Scientist: The target is a PadR family transcriptional regulator from Hyphomonadaceae.

Target sequence: MLKAPVKPPLEVMEIEACPSRMVMEMLADKWKLMVFHSLRQRDVMRNGELMRALNGVSQKMLTQTLRALERDGLIYRKDYQEVPPRVEYGLTELGLSLSEPILQISDWGQMNMDAVKEARKTYDHAESVLAD

Starting minibinder: SDDDDEEFRRAYRELRRLVENGASDDEIIKAAEKVIKLFLKVDDDEDNIILGLFAMGAVIKYERRRARRQ

Predicted starting complex, target first:
Amino acid sequence: MLKAPVKPPLEVMEIEACPSRMVMEMLADKWKLMVFHSLRQRDVMRNGELMRALNGVSQKMLTQTLRALERDGLIYRKDYQEVPPRVEYGLTELGLSLSEPILQISDWGQMNMDAVKEARKTYDHAESVLAD
Amino acid sequence: SDDDDEEFRRAYRELRRLVENGASDDEIIKAAEKVIKLFLKVDDDEDNIILGLFAMGAVIKYERRRARRQ
Repeated sequence: MLKAPVKPPLEVMEIEACPSRMVMEMLADKWKLMVFHSLRQRDVMRNGELMRALNGVSQKMLTQTLRALERDGLIYRKDYQEVPPRVEYGLTELGLSLSEPILQISDWGQMNMDAVKEARKTYDHAESVLAD
Repeated sequence: SDDDDEEFRRAYRELRRLVENGASDDEIIKAAEKVIKLFLKVDDDEDNIILGLFAMGAVIKYERRRARRQ
């Protein structure tokens, strides 16, 4: 009469390991999105180029954003070890693949907005009739 | 900031209009890039992030469509 094993409190770890987490974290972060967009458009950029492209970002925020993206394997950092220093950032293959979920979310909204609006009209009309 | 918010929303509405009316890939891409540029000027609240994301998706979609047509 052995009961199922006691589960450790791993629900937090399961959420952290969820394959969707990386996408959701990027979609919720303005500066991650802006870095992604910039590097998608220009392939490779230096820190100063990113600072100029993302007018309004602090150097501290940009550094933190780049570190987070690099830690997640979404961008690479290449130090050419030159004098004067040359350090460049680009999207990894994994980073570039996030174009697909961004596209699909945006495209669904575009393709289905009229259907959703029509459904809302029907629902709202039925609600007003019943309120009489 | 209220001016920035209004400019951002106007750019978003123009992008939506161009997409809905079947404008050229280049017109849509240009309008979407304007939304993304103005996204720099507005808060990172949820509504603004949603509109910025829509514009980024539009850039991806219509750049790919343009590339296929060449």

All structures and binding outcomes here are computed predictions, not experimental measurements.

Does the binder change Glu33→Asp/Phe39→Trp/Leu40→Met weaken the modelled interaction? Glu33 hydrogen-bonds to target His37 and Gln41, Phe39 lies against target Lys30 and Met34, and Leu40 meets target Trp31, Met34 and Leu54.

Colleague: Yes, it weakens the predicted interaction. Trp39 adds target Leu33, and Met40 trades target Trp31 for Ala53 and Asn55. Asp33 loses the hydrogen bonds, probably because it is too short, though no edit can be blamed alone.

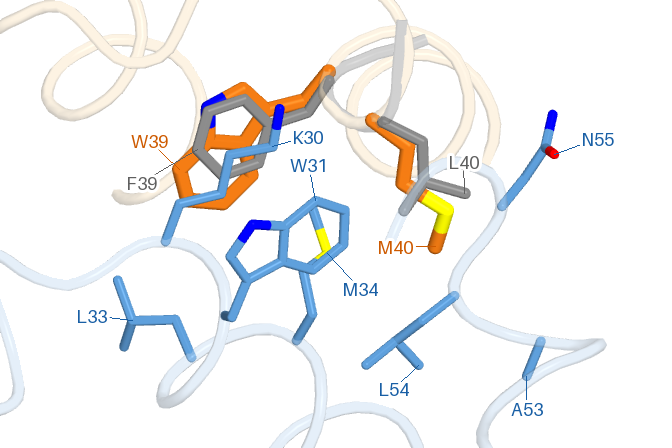
Binder Leu40→Met/Phe39→Trp, with old side chains gray, new ones orange, and target residues including Lys30, Trp31 and Met34 blue. The close-ups each come from a single predicted structure, whose polar contacts are dashed; only those that persist from model to model count as bonds in the text.

Scientist: Is Ile36→Thr/Leu40→Arg/Val42→Ala harmful or helpful? In helix 2, Ile36 touches target Met34 and His37, and Leu40 also meets Met34. The loop backbone at Val42 hydrogen-bonds to target Lys30.

Colleague: Very harmful, the predictions suggest. Ala42 keeps that bond and Arg40 bonds to the backbone of target Ala53, but both Thr36 and Arg40 leave target Met34. Polar side chains probably cover this greasy spot poorly.

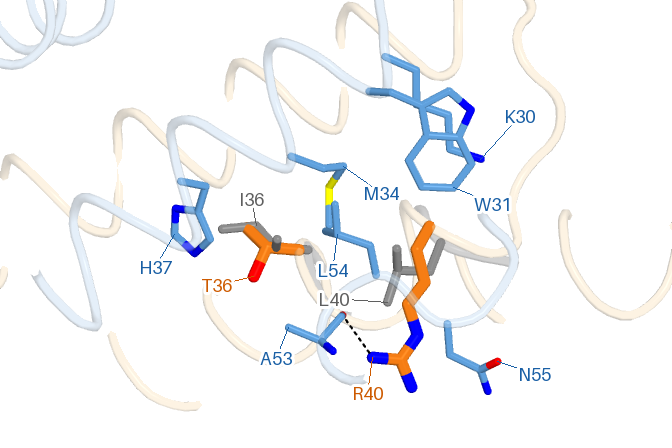
Binder Leu40→Arg/Ile36→Thr beside target Met34, His37 and Ala53.

Scientist: If Leu53→Ile were made in helix 3, where the leucine contacts target Leu33 and Ile102, would computed binding suffer?

Colleague: No, it is predicted to hold steady, and the starting design stays. Ile53 keeps target Leu33 and exchanges Ile102 for Leu27, apparently an even hydrophobic trade.

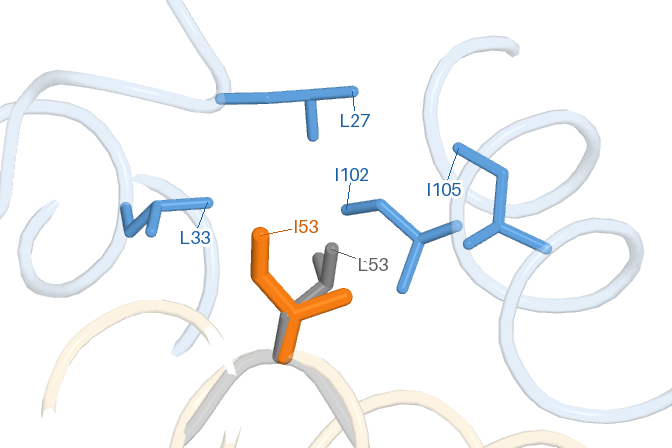
Binder Leu53→Ile among target Leu27, Leu33, Ile102 and Ile105.

Scientist: Might Ile36→Tyr/Phe39→Asp/Glu63→Asn be expected to bind more poorly? Ile36 and Phe39 both rest on target Met34, and Glu63 forms a salt bridge with target Arg40.

Colleague: Yes, much poorer binding is expected. This variant cannot be placed reliably on the target, so there are no contacts to interpret. Putting a charge into a hydrophobic patch is one possible cause.

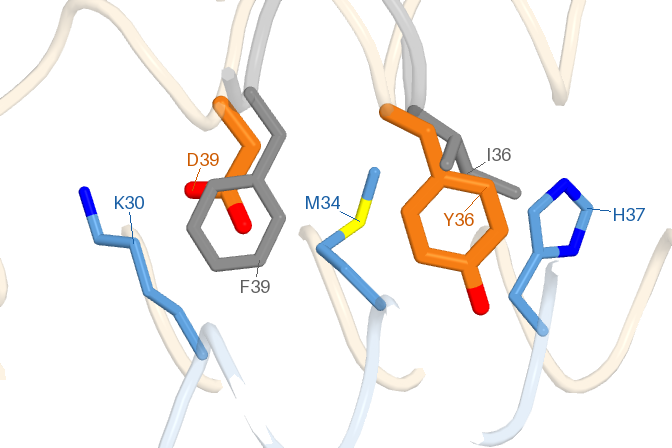
Binder Ile36→Tyr/Phe39→Asp with target Lys30, Met34 and His37.

Scientist: Does Ile60→Val enhance computed affinity over the best design so far? Ile60, in helix 3, touches target Arg40, Ser99, Ile102 and Leu103.

Colleague: No, predicted affinity is diminished. Valine keeps the other contacts but misses target Ile102, so the smaller side chain probably underfills this space.

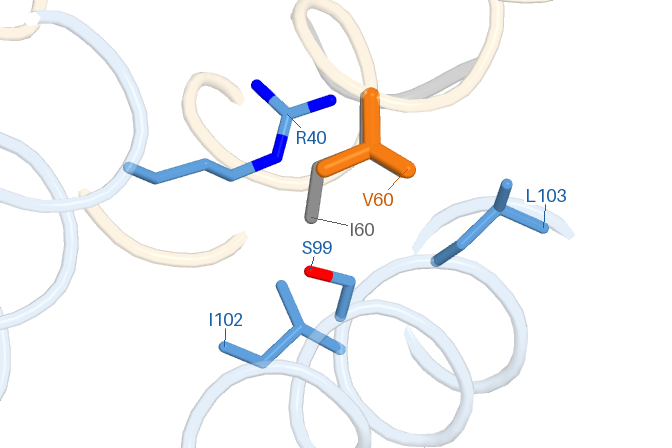
Binder Ile60→Val facing target Arg40, Ser99, Ile102 and Leu103.

Scientist: How does Phe39→Tyr/Leu53→Ile/Met56→Phe affect the bound state? Phe39 meets target Lys30 and Met34, Leu53 meets target Leu33 and Ile102, and Met56 spans target Leu33, Met34 and His37.

Colleague: The modelled bound state is greatly destabilised. Phe56 keeps the methionine's partners, but Tyr39 loses target Met34 and Ile53 reaches only target Leu27. The bulkier side chains may crowd their neighbours, since Ile53 alone is tolerated.

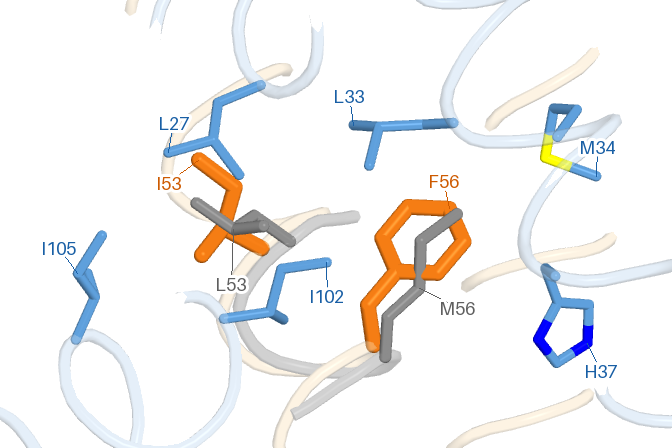
Binder Met56→Phe/Leu53→Ile near target Leu27, Leu33, Met34 and His37.

Scientist: Does Phe54→Ile weaken the modelled interaction? Phe54, in helix 3, has a backbone hydrogen bond to target Ser106.

Colleague: No, the predicted interaction tightens, and this becomes the best design so far. Ile54 settles against target Gln110, which binder Val19 gives up. A compact aliphatic side chain may fit here better than a ring.

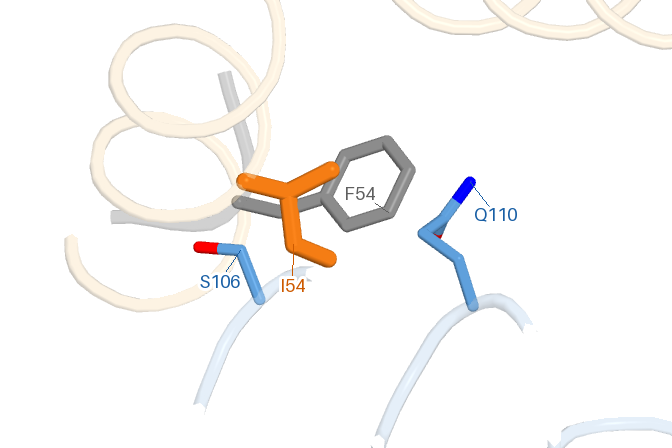
Binder Phe54→Ile beside target Ser106 and Gln110.

Scientist: Is Asp43→Ala/Glu63→Ser/Arg64→Lys harmful or helpful? Loop residue Asp43 grazes target Lys30, while Glu63 and Arg64 form salt bridges with target Arg40 and Glu100, respectively.

Colleague: Strongly harmful, by prediction. Lys64 keeps its bridge and Ala43 touches target Lys30, but Ser63 has no lasting partner. The binder backbone at 39, 40 and 42 also stops hydrogen-bonding to that lysine. These polar losses could together explain the decline.

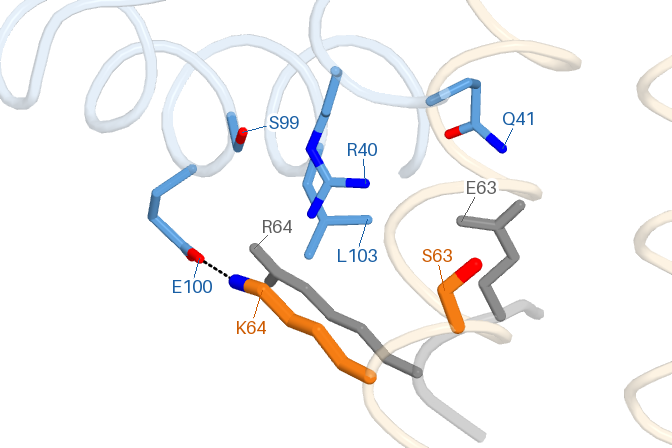
Binder Arg64→Lys/Glu63→Ser near target Arg40, Gln41 and Glu100.

Scientist: If Asp43→Pro alone replaced that loop residue at the fringe of target Lys30, would predicted binding suffer?

Colleague: No, computed binding holds steady, and the edit is not kept. Pro43 makes no persistent contact, which suggests that the aspartate contributes little.

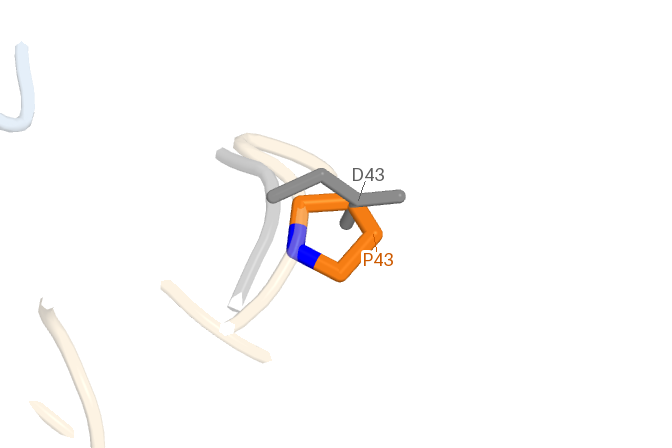
Binder Asp43→Pro, with no target residue close enough to draw.

Scientist: Might the Leu40→Trp/Leu53→Val/Arg64→Tyr variant be expected to bind more poorly? Leu40 covers target Trp31, Met34 and Leu54, Leu53 touches target Leu33 and Ile102, and Arg64 pairs with target Glu100.

Colleague: Yes, far poorer binding is expected. Trp40 trades target Trp31 and Leu54 for Asn55, Val53 trades target Ile102 for Leu27, and Tyr64 loses the bridge. Binder Ile36 also leaves target Met34. An oversized ring and a missing charge may both contribute.

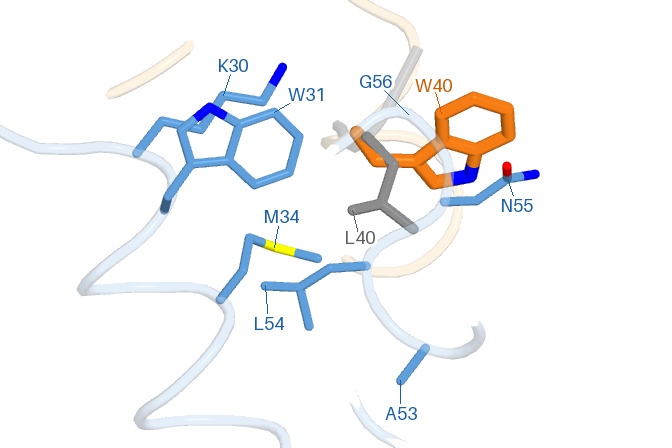
Binder Leu40→Trp among target Trp31, Met34, Leu54 and Asn55.

Scientist: Does Arg16→Phe/Ile49→Phe/Ile54→Leu enhance predicted affinity over the best design so far? Arg16, in helix 1, lies on target Met113 near the like-charged Lys117. Ile49 touches target Ala28, and Ile54 target Gln110.

Colleague: No, computed affinity is diminished. Phe16 disengages, yet Phe49 spreads over target Leu27 through Lys30 and Leu33, and Leu54 meets target Ser106, Gly109 and Gln110. These broader contacts do not explain the decline.

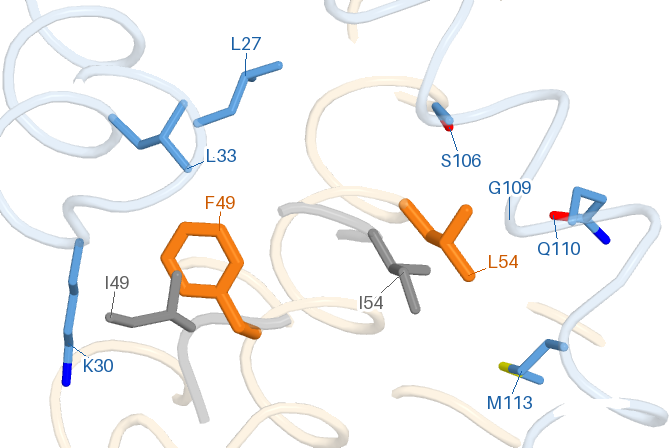
Binder Ile49→Phe/Ile54→Leu near target Leu27, Lys30, Ser106 and Gln110.

Scientist: How would you characterise the impact of Leu40→Met/Ile50→Leu/Leu53→Ile? Leu40 sits on target Trp31, Met34 and Leu54, Ile50 has no stable partner, and Leu53 meets target Leu33 and Ile102.

Colleague: The modelled bound state is stabilised, and all three edits carry forward. Met40 adds target Asn55, Leu50 reaches target Met113, and Ile53 contacts target Leu27, Leu33 and Ile105. Binder Asp44 gains a salt bridge to target Lys30. Wider hydrophobic coverage may outweigh the lost contact with target Ile102, but the credit belongs to the combination.

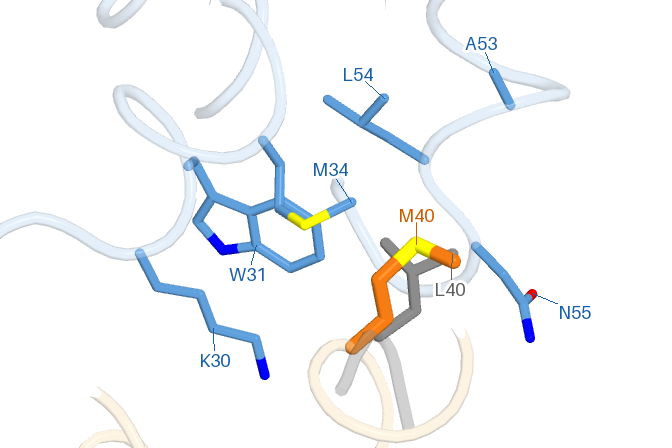
Binder Leu40→Met beside target Trp31, Met34, Leu54 and Asn55.

Scientist: Does Ile36→Leu/Met56→Ile/Glu63→Gln weaken the modelled interaction? Ile36 and Met56 share target Met34 and His37, Met56 also touches target Leu33, and Glu63 pairs with target Arg40.

Colleague: No, it is predicted to tighten, making this the best design so far. Leu36 keeps the same partners, Ile56 exchanges target Met34 for Phe36 and Ile102, and Gln63 hydrogen-bonds to target Arg40 and Gln41. The branched side chain may fill the hydrophobic centre better while the amide compensates for the salt bridge, though neither effect is isolated.

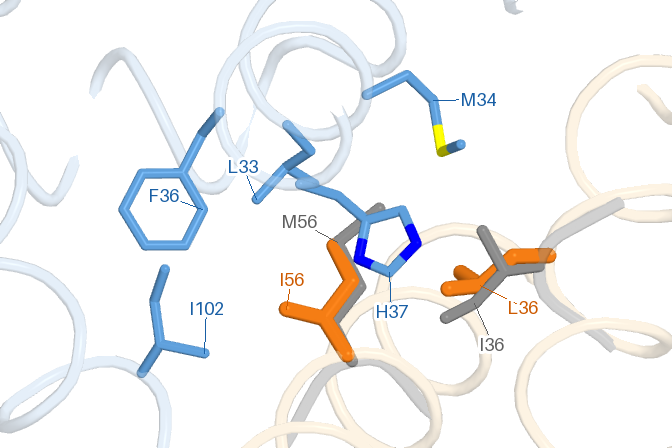
Binder Met56→Ile/Ile36→Leu facing target Met34, Phe36, His37 and Ile102.

Scientist: Is Phe39→Gln/Val59→Tyr/Arg64→Val harmful or helpful? Phe39 rests on target Lys30 and Met34, Val59 on target His37, and Arg64 bridges to target Glu100 near the like-charged Arg40.

Colleague: Very harmful, according to the predictions. Tyr59 adds a hydrogen bond to target Gln41, but Gln39 only brushes the ring's former partners and Val64 cannot form the bridge. Losing both aromatic packing and a charge pair probably outweighs the gain.

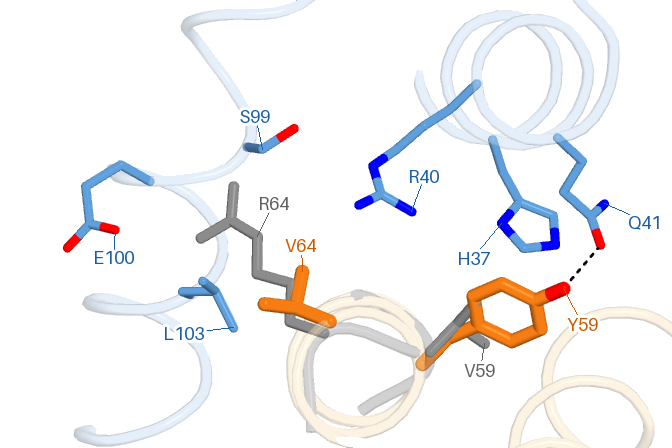
Binder Val59→Tyr/Arg64→Val near target His37, Arg40, Gln41 and Glu100.

Scientist: If Arg16→His were made, would computed binding suffer? Arg16 now has a salt bridge to target Asp114.

Colleague: No, predicted binding holds steady, and Arg16 stays. His16 loses the bridge and merely skims target Gln110, so that charge pair seems dispensable.

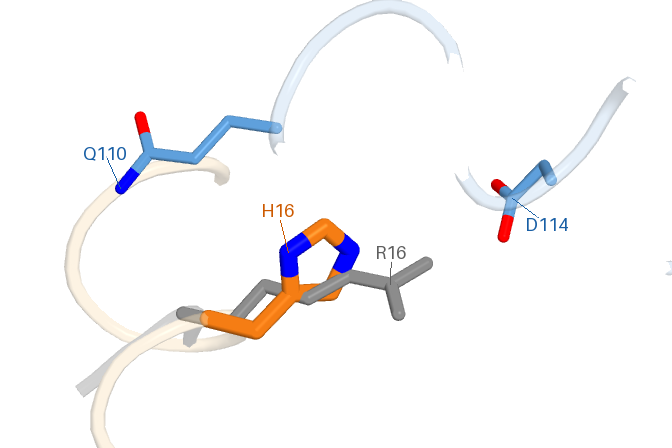
Binder Arg16→His with target Gln110 and Asp114.

Scientist: Might the Asp3→Glu/Val19→Ile/Glu46→Pro variant be predicted to bind more poorly? Val19 scarcely reaches target Gln110, and the other two make no lasting contact.

Colleague: No; binding is expected to be similar, and the edits are not kept. Ile19 rests more fully on target Gln110, while Glu3 and Pro46 remain unengaged. These positions appear peripheral.

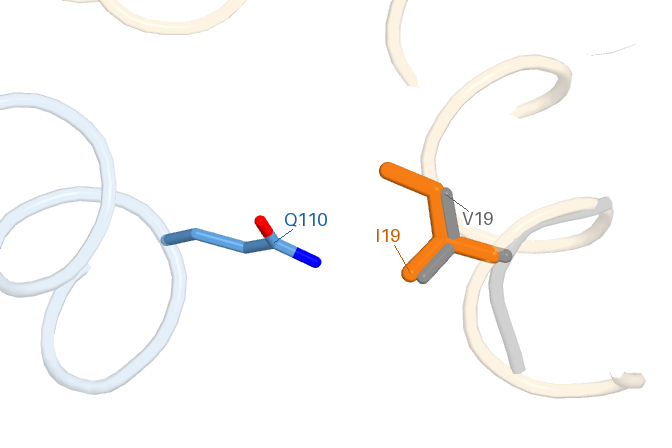
Binder Val19→Ile beside target Gln110.

Scientist: Does Leu36→Val/Met40→Leu/Val59→Leu enhance computed affinity over the best design so far? Leu36 touches target Met34 and His37, Met40 spans target Trp31, Met34, Leu54 and Asn55, and Val59 meets target His37.

Colleague: No, predicted affinity is sharply diminished. Val36 keeps its partners, but Leu40 misses target Asn55 and Leu59 makes only glancing contacts. Salt bridges from binder Asp44 and Asp47 to target Lys30 and Arg120 also vanish. All three replacements are hydrophobic, so shape is the likely issue.

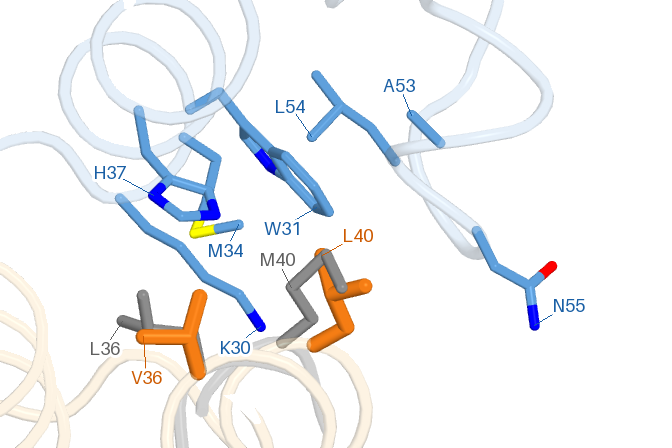
Binder Met40→Leu/Leu36→Val near target Trp31, Met34, His37 and Asn55.

Scientist: How does Arg16→Asn, which removes the partner of target Asp114, affect the bound state?

Colleague: Its computed stability is essentially unaltered, and the edit is not kept. Asn16 just grazes target Gln110, again suggesting that this bridge adds little.

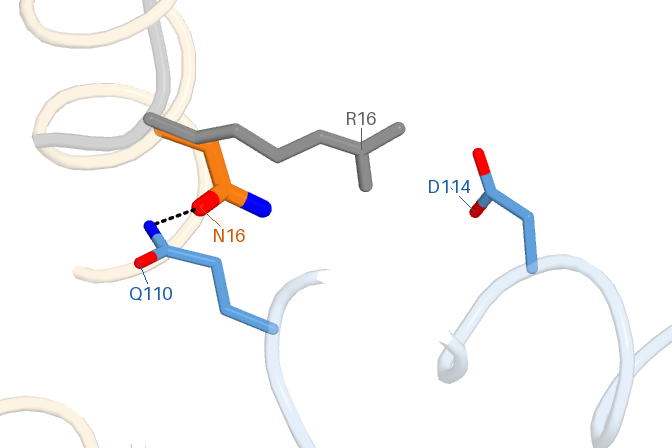
Binder Arg16→Asn with target Gln110 and Asp114.

Scientist: Which design is best overall?

Colleague: The one carrying Ile36→Leu/Leu40→Met/Ile50→Leu/Leu53→Ile/Phe54→Ile/Met56→Ile/Glu63→Gln. It is predicted to bind far better than the start, with a confidently modelled interface.

Final sequence: SDDDDEEFRRAYRELRRLVENGASDDEIIKAAEKVLKLFMKVDDDEDNILLGIIAIGAVIKYQRRRARRQ

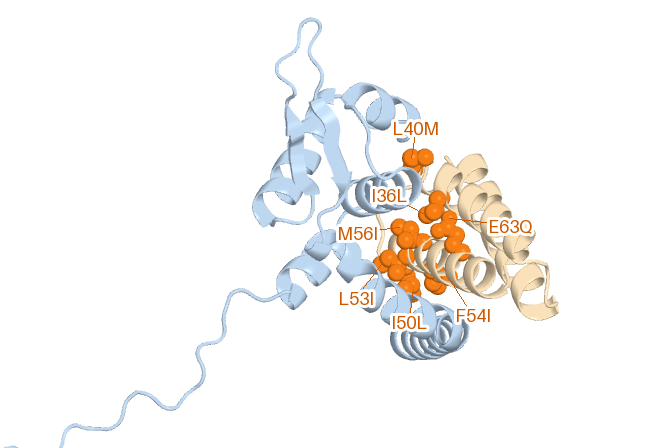
The whole final complex, with the target pale blue, the binder pale orange and side chains that differ from the start as orange spheres.

Scientist: What does this target want from a binder?

Colleague: The predictions favor a closely fitted hydrophobic face on binder helices 2 and 3. Binder Leu36, Phe39 and Met40 surround target Met34, with the flexible methionine extending to target Leu54 and Asn55. Helix 3 suits aliphatic side chains: Leu50 against target Met113, Ile53 and Ile56 against target Leu33, Ile54 against target Gln110, Val59 against target His37, and Ile60 against target Leu103. Single edits support isoleucine at 54 and 60, while the other preferences rest on combinations.

Around that face, they favor binder backbone hydrogen bonds from 39, 40 and 42 to target Lys30, a long polar side chain at 63 for target Arg40, and a positive charge at 64 for target Glu100. Binder positions 16 and 43 tolerate some change.

They argue against shortening binder Ile60 and, less certainly, against shortening Glu33, putting polar residues at 36, 39 or 40, or adding bulky rings at 40 or 56. Touching more of the target does not by itself improve predicted binding.